# Reading a minibinder's interface with a DUF4258 protein

The starting design is a helical minibinder of 90 residues. It lays its second and third helices against the target, a DUF4258 domain-containing protein from Betaproteobacteria.

Target sequence: MSSYKSLSDFEVLQDVRALVRRNRIRFTVHAEERMAERGFDRSQVRDCLSSGFFVERPSLPNRNGVVEYKFNMQAVIDGDTMQVVASLRPDENVVVITVIDSN

Starting design: DKLKKVVKAAKKHIKTFIKYIKTNKIEDPKDLEEIKEIFKYFDEQMERALKKDSEKILNILKKSLYNLMEQLAEEKKSKKLLKIVKEFKQ

Computed backbone of the complex, before any changes:
């Protein structure tokens, strides 16, 4: 069975930026809890996803038929270093899974 | 100082990379502008990392930068651009 071509890291980054700009972003309950614990709000997470860069190359989990890229994006936002762990469904949405204070 | 030299070199490498793509028409103008926008964010994040005096943050940014450049060179099947990027990494 043929599959779609995988996205390069550059294409994943571009799609994340485009989806955040279109407000196609969702937060899990776990992500909201971690944001509250670490003092990050949704605006800061959006800033990280708009201006940050991957810590390591996005991974494509081996799952049945679902195209979903997992990534860890880092940025300096408001003087603090943060990492956003999220998943991308291409041209659909970004789901924020958790946030890490990486100072 | 050391971190300022790292940032200066990375900015020079971005300029060289973009000039090569433009000169050799590797990307059409619309796609080139998208690439420039992404590298503008690299500049901003490198300056923020410099302000924090953080070698750790700068190293992550450098690795991400050169990985993205290499992938683009590979996608466009440009052996010369790939060689240029590998020289950036020493």
């Amino acid at each position: 069975m043929s599959s779609y071509k995988s996205l390069s890291d550059f294409e994943v980054l571009q799609d994340v930026r485009a989806l955040v700009r279109r407000n196609r972003i969702r937060f899990t309950v776990h992500a909201e809890e971690r944001m509250a614990e670490r003092g990050f709000d949704r605006s800061q997470v959006r800033d990280c996803l708009s201006s940050g860069f991957f810590v390591e190359r996005p991974s494509l989990p081996n799952r049945n038929g679902v195209v979903e890229y997992k990534f860890n994006m880092q940025a300096v936002i408001d003087g603090d270093t943060m990492q956003v762990v999220a998943s991308l469904r291409p041209d659909e949405n970004v789901v924020v899974i958790t946030v890490i204070d990486s100072n | 100082d050391k971190l300022k030299k790292v940032v200066k070199a990375a900015k020079k490498h971005i300029k060289t990379f973009i000039k090569y793509i433009k000169t050799n028409k590797i990307e059409d103008p619309k796609d080139l502008e998208e690439i420039k926008e992404i590298f503008k964010y690299f500049d901003e994040q490198m300056e923020r990392a410099l302000k924090k005096d953080s070698e750790k943050i700068l190293n992550i940014l450098k690795k991400s930068l050169y990985n993205l450049m290499e992938q683009l060179a590979e996608e466009k099947k440009s052996k010369k651009l790939l060689k240029i990027v590998k020289e950036f990494k020493q």

Binder helix 2 runs from the target's helical F10 and Q14, across F53 in a loop, to V76 on a strand. Helix 3 returns alongside it, ending near the target's D9 and E11. The complexes described here are models, and every binding outcome is a prediction drawn from them.

Each step makes substitutions in the binder and is compared with the parent, the best design so far.

## The face around target F10 and F53

Q: Y41 rests on target S51 and F53, and L68 on target D9, F10 and F53. What does Y41→D/L68→I do?

A: Computed binding goes up, and this becomes the parent. D41 keeps the tyrosine's contacts and adds a salt bridge to target R17, while I68 settles on F10. Binder E37 also pairs with target R21. Matching acids to these arginines probably helps, though neither substitution is tested alone.

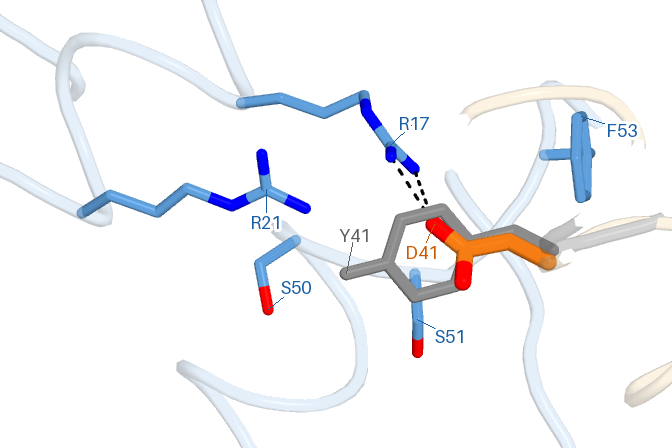
Y41→D near target R17, R21, S51 and F53, with the old side chain gray, the new one orange and target residues blue, as in all the close-ups. Dashes in these pictures mark polar contacts in a single prediction; the description keeps to bonds found in a majority of the models.

Q: I38 lies against target F10, L13, R17 and F53, A49 has no steady partner, and I60 touches target V55. How does I38→A/A49→G/I60→L fare?

A: It is expected to hurt, so the parent stays. A38 reaches only F10, while G49 and L60 merely graze the target. Alanine likely leaves a hydrophobic patch underfilled, and glycine may loosen the helix.

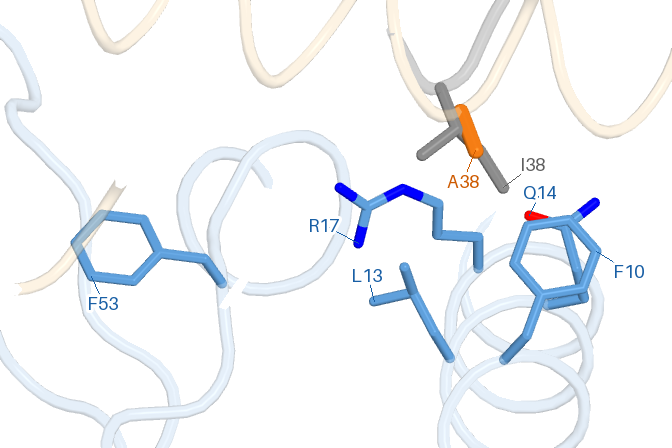
I38→A among target F10, L13, R17 and F53.

## Around target V76

Q: F42 sits on target F53, A49 is free, and K52 leans on target V76 while hydrogen-bonding to the G79 backbone. What comes of F42→H/A49→K/K52→R?

A: Computed binding falls sharply, and the variant is dropped. The model cannot place it reliably, so there are no contacts to interpret. Losing the phenylalanine's nonpolar surface is one possible cause.

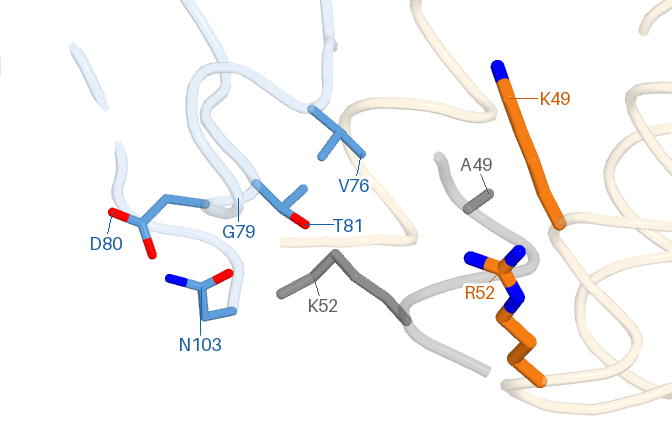
K52→R and A49→K, overlaid on the parent's pose, near target V76, G79 and D80.

Q: K52 and I60 sit as before, and Q71 hydrogen-bonds to target D9. What about K52→E/I60→H/Q71→P?

A: Computed binding goes down, leaving the parent in place. H60 touches target V55 and Q74, but E52 leaves V76 and P71 loses D9. Proline also lacks the backbone NH that a helix relies on, making it a plausible culprit.

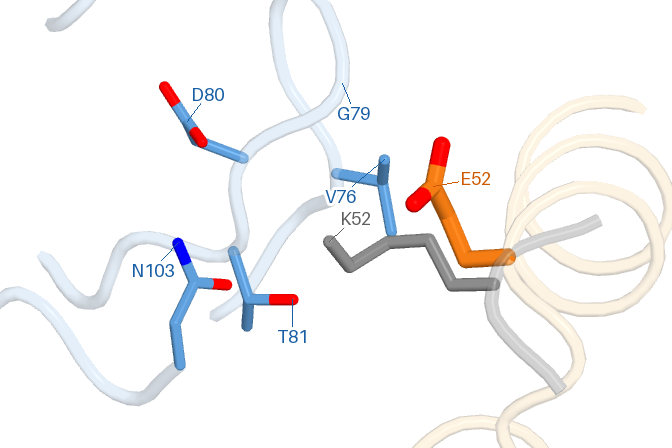
K52→E beside target V76, G79 and D80.

Q: E75 hydrogen-bonds to target S8 and lies near target E11. With K52 still on V76, what happens with K52→L/E75→L?

A: The pair is expected to help and is carried forward. L52 gives up the backbone hydrogen bond but stays on V76, and L75 rests against E11. The gain may come from a nonpolar partner for the valine, from removing repulsion between two glutamates, or both.

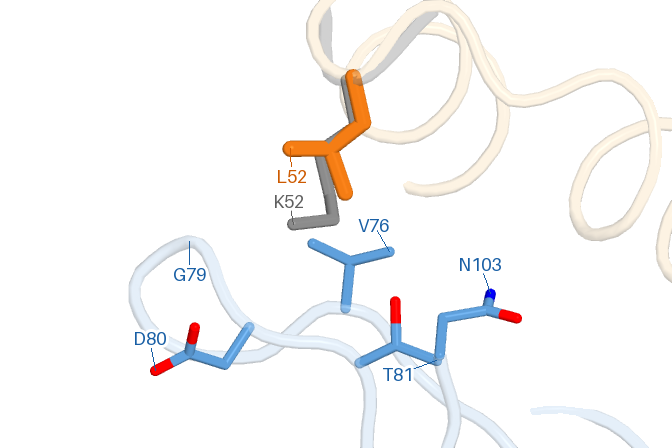
K52→L beside target V76, G79 and T81.

## The flanks of the interface

Q: E37 forms a salt bridge with target R21, and K56 brushes target N103. Where does E37→I/K56→S lead?

A: Computed binding drops, and neither substitution is kept. Both new side chains lack a steady partner. Isoleucine cannot pair with arginine, which probably accounts for some of the loss.

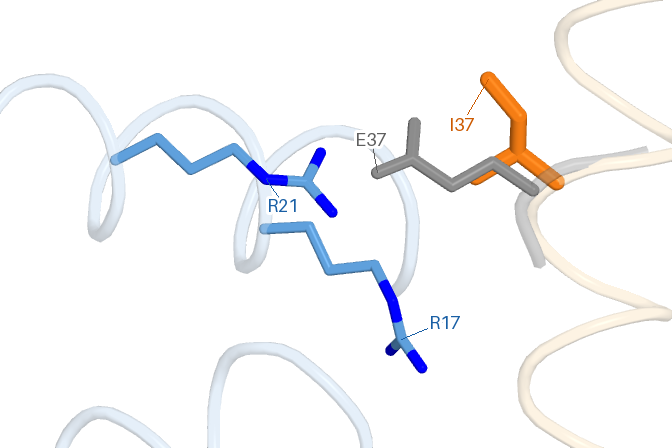
E37→I near target R17 and R21.

Q: E37 still pairs with R21, and L52 covers target V76. How does E37→D/L52→F compare?

A: It is expected to hurt badly, so the parent holds. D37 keeps the charge but loses the salt bridge, perhaps because it is shorter. F52 spreads onto target G79 and D80, while binder E34, I38 and N67 lose contacts. The bulky ring may be shifting the fit.

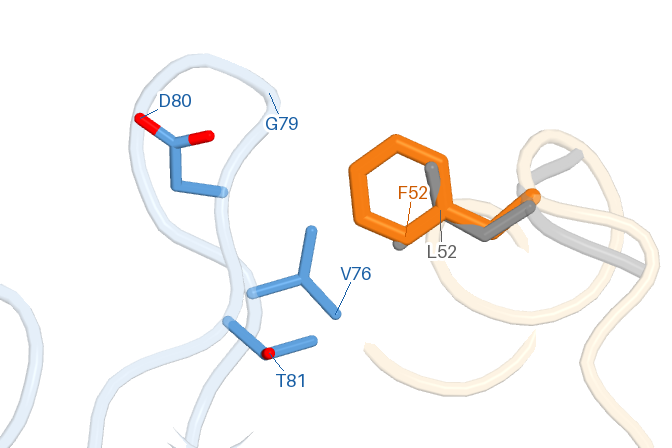
L52→F against target V76, G79 and D80.

## Helix 3 and the target's loops

Q: I57 contacts target V76 and T81, S64 skims target F53 and F54, and N67 hydrogen-bonds to target D9. What does I57→M/S64→N/N67→T do?

A: Computed binding goes far down, and the set is discarded. M57 moves to target Q74 and A75, N64 hydrogen-bonds to the F54 backbone, and T67 hardly reaches D9. These mixed changes do not clearly explain so large a loss.

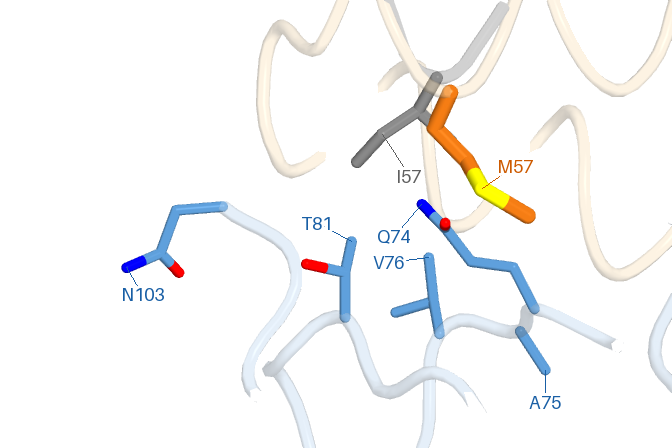
I57→M near target Q74, A75, V76 and T81.

Q: S64 again skims F53 and F54, Q71 lies on target S8 and D9, and L72 on target F10. What comes of S64→N/Q71→S/L72→F?

A: Computed binding rises, giving a new parent. N64 lies against F53 and F54, and F72 meets F10. S71 hydrogen-bonds to S8 and to the backbone of D9 and F10. A small polar side chain seems well suited to the start of this target helix, where backbone groups are exposed. The gain comes even though the E37 salt bridge and N67 hydrogen bond lapse.

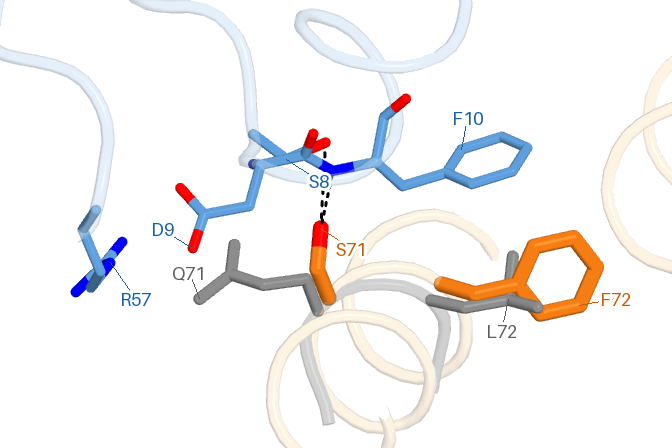
Q71→S and L72→F beside target S8, D9 and F10.

Q: D31 now touches target F10 and hydrogen-bonds to Q14, and S71 holds its new hydrogen bonds. How does D31→T/S71→Y fare?

A: A large loss is predicted, and the parent is unchanged. T31 has no steady contact. Y71 reaches target R57 but makes none of the serine's hydrogen bonds, probably because its hydroxyl sits too far from the binder backbone.

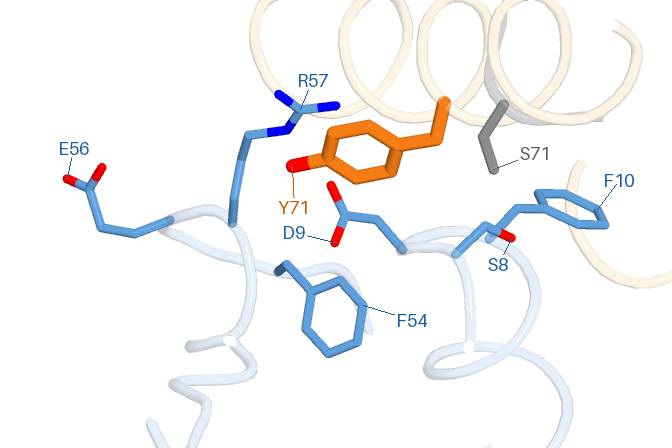
S71→Y near target S8, D9, F10 and R57.

## Helix 2 against the target's first helix

Q: E37 now only grazes target R17, while I38 fills the space between target F10, L13, R17 and F53. What happens with E37→L/I38→R?

A: Computed binding plunges, and the variant is set aside. The binder adopts a different pose, with L37 on F10 and R38 hydrogen-bonding to the backbone of target S50, S51 and G52. R38 also lies close to R17, so charge repulsion may outweigh those new bonds.

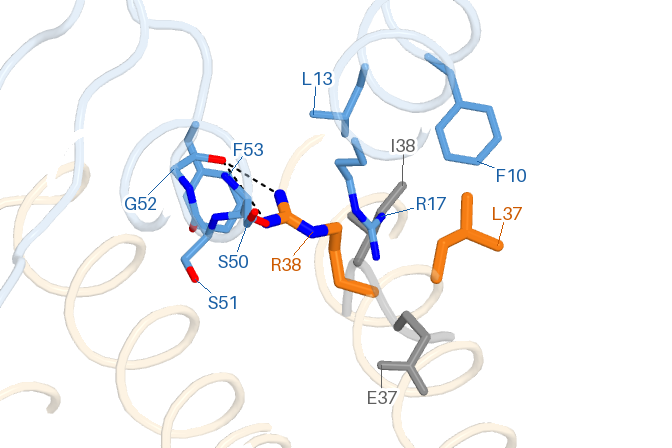
I38→R and E37→L near target F10, L13, R17 and F53.

Q: E34 touches target F10 and Q14 and pairs with R17 and R21. I38 sits as before, and N64 lies on target F53 and F54. What about E34→D/I38→M/N64→R?

A: This is expected to hurt and is not kept. The pose changes here too: D34 loses the salt bridges, M38 retains only F10 and F53, and R64 ends up near target R21. Poorer charge matching is a likely contributor.

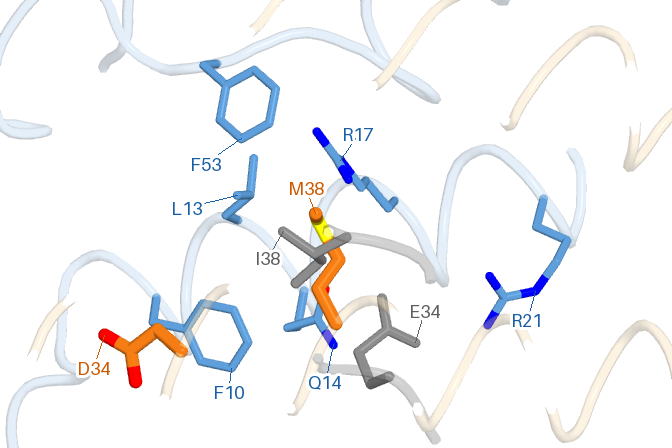
I38→M and E34→D near target F10, Q14, R17, R21 and F53.

Q: E34 has those same partners, and F42 rests on target F53. Where does E34→Y/F42→I lead?

A: Computed binding goes steeply down, so the parent stands. Y34 keeps only Q14, and I42 still touches F53. Binder E37 regains target R21, but that apparently cannot offset losing the acid at 34, the ring at 42, or both.

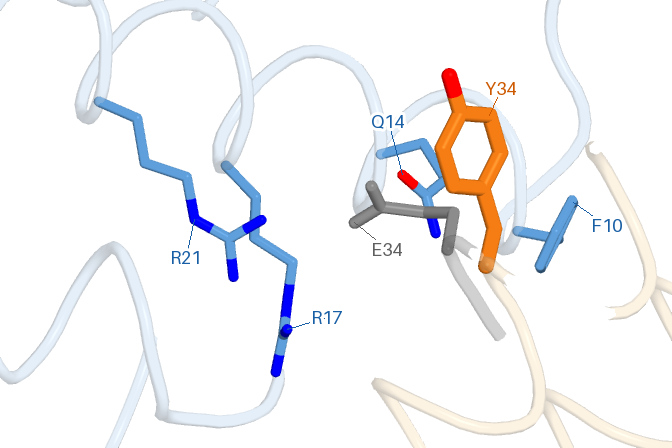
E34→Y facing target F10, Q14, R17 and R21.

## Over target F53 and its neighbors

Q: I60 lightly touches target F54, V55 and Q74, and L61 sits on target F53. What does I60→T/L61→A do?

A: It is expected to help and becomes the parent. T60 rests on F53 and V55, A61 still meets F53, and binder I68 gains F54. Smaller side chains may let helix 3 settle closer to the loop. Binder D31 loses its contacts, which suggests they are dispensable.

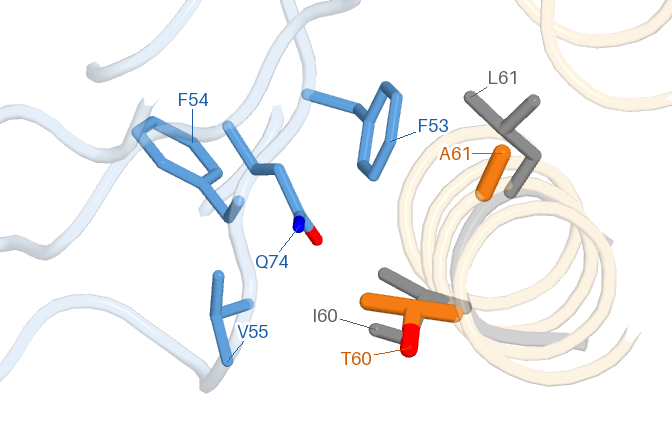
I60→T and L61→A over target F53, F54, V55 and Q74.

Q: I57 touches target T81, while I84 on helix 4 has no steady target contact. How does I57→M/I84→L compare?

A: Computed binding is about the same, and the parent is retained. M57 spreads across target F53, Q74, A75, V76 and T81, and L84 stays out of the interface. Touching more residues does not necessarily improve the prediction.

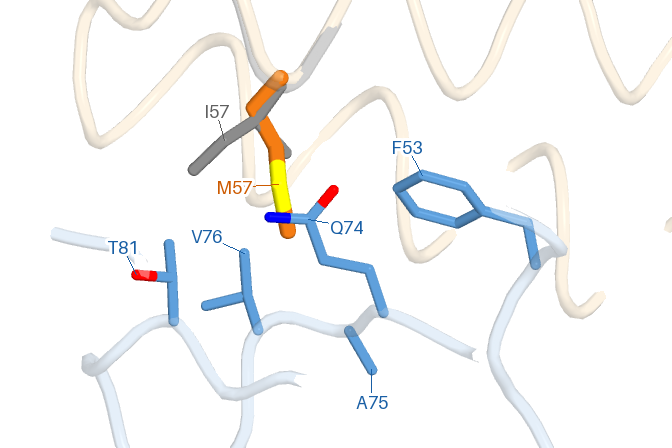
I57→M among target F53, Q74, A75, V76 and T81.

Q: D41 pairs with target R17 and R21, A61 meets target F53, and N64 hydrogen-bonds to the target's F54 backbone. What comes of D41→Y/A61→V/N64→W?

A: The trio is expected to hurt a great deal and is dropped. V61 stays on F53, and W64 keeps the hydrogen bond while stretching along the loop to R57. Y41 forfeits the salt bridges, a likely cost, and the added bulk may crowd helix 3.

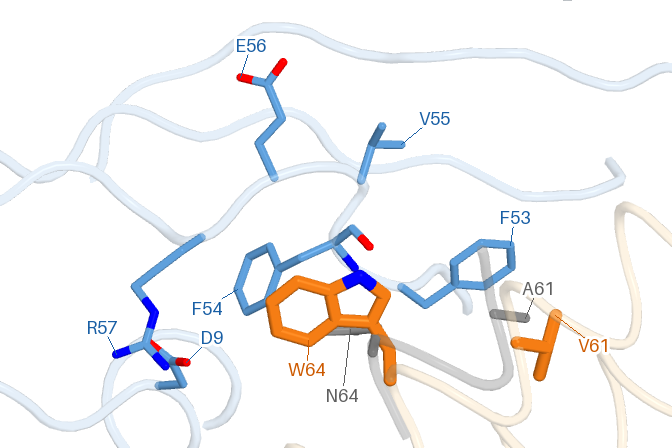
N64→W and A61→V along target F53 through R57.

## The ends of the contacting helices

Q: I68 nestles among target D9, F10, L13 and F54, and L75 lies on target E11. What happens with I68→Q/L75→I?

A: Computed binding falls a long way, and the parent stays. No dependable pose emerges. Putting a polar amide in a largely hydrophobic site is the more obvious suspect, but that is an inference from the parent's structure.

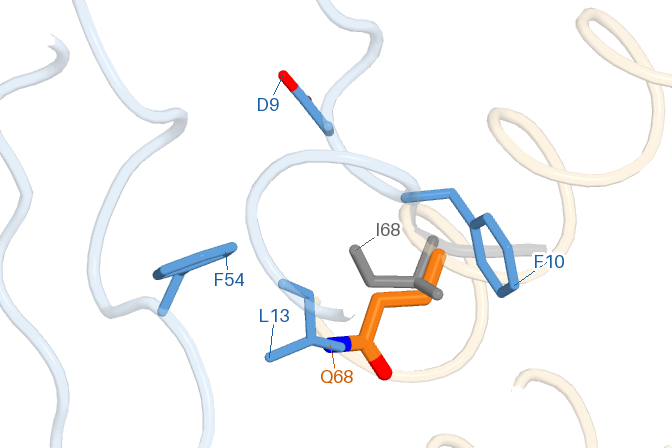
I68→Q, overlaid on the parent's pose, near target D9, F10, L13 and F54.

Q: D1 has no target partner, R48 touches target V76 and hydrogen-bonds to its backbone, and N64 holds the target's F54 backbone. What about D1→S/R48→K/N64→G?

A: Computed binding hardly moves, so the substitutions are not adopted. S1 remains free, K48 keeps only the packing, and G64 just brushes F54. Binder Q45, I57 and T60 pick up contacts with target V76 or Q74, which may compensate for the lost hydrogen bonds.

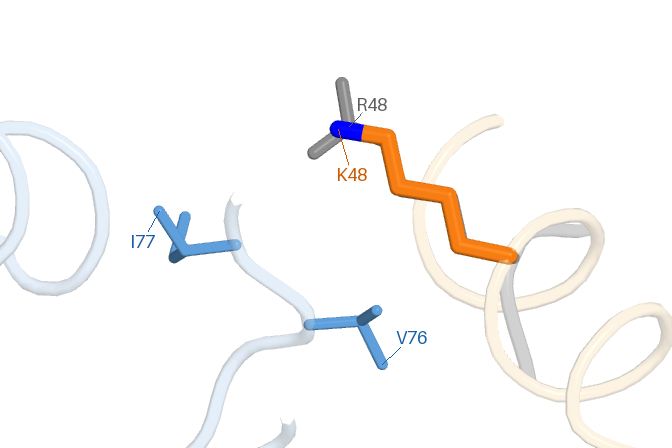
R48→K beside target V76 and I77.

## What this target wants

The best design is the parent produced by I60→T/L61→A. Its modeled interface is confident, and its predicted binding is far better than the start's. In all, it carries Y41→D/K52→L/I60→T/L61→A/S64→N/L68→I/Q71→S/L72→F/E75→L.

Final design: DKLKKVVKAAKKHIKTFIKYIKTNKIEDPKDLEEIKEIFKDFDEQMERALKLDSEKILNTAKKNLYNIMESFAELKKSKKLLKIVKEFKQ

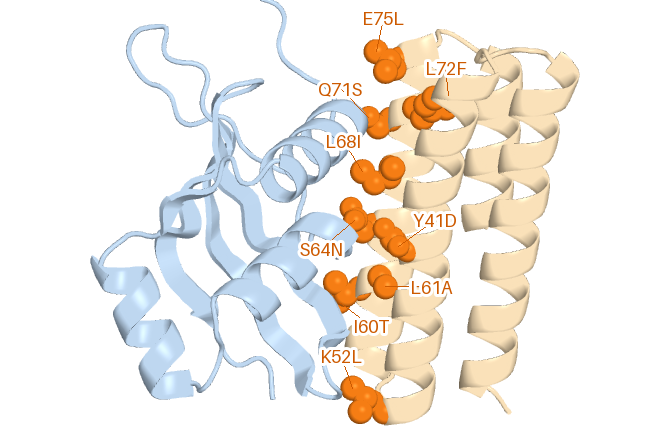
The final complex, with the target pale blue, the binder pale orange and side chains that differ from the start shown as orange spheres.

Every step changes several residues, so these preferences are inferred from combinations. The predictions favor a hydrophobic center, with binder I38, F42, I68 and F72 covering target F10, L13 and F53. Beside it they favor acids, E34, E37 and D41, along the target helix bearing Q14, R17 and R21.

Over the target's F53 loop, they favor small side chains at binder positions 60 and 61. Asparagine suits 64, though its hydrogen bond appears optional. Serine at 71 fits the start of the target's first helix, and leucines at 52 and 75 suit target V76 and E11. Binder Q45 and R48 hydrogen-bond to the V76 backbone, with some room for change at 48 and at 57.

The predictions disfavor variants that shrink or add polarity to the hydrophobic center, place positive charge near target R17 or R21, or remove or shorten the binder's acids there. They also go against those with proline at 71 or bulky rings at 52, 64 or 71, even when a ring reaches more of the target.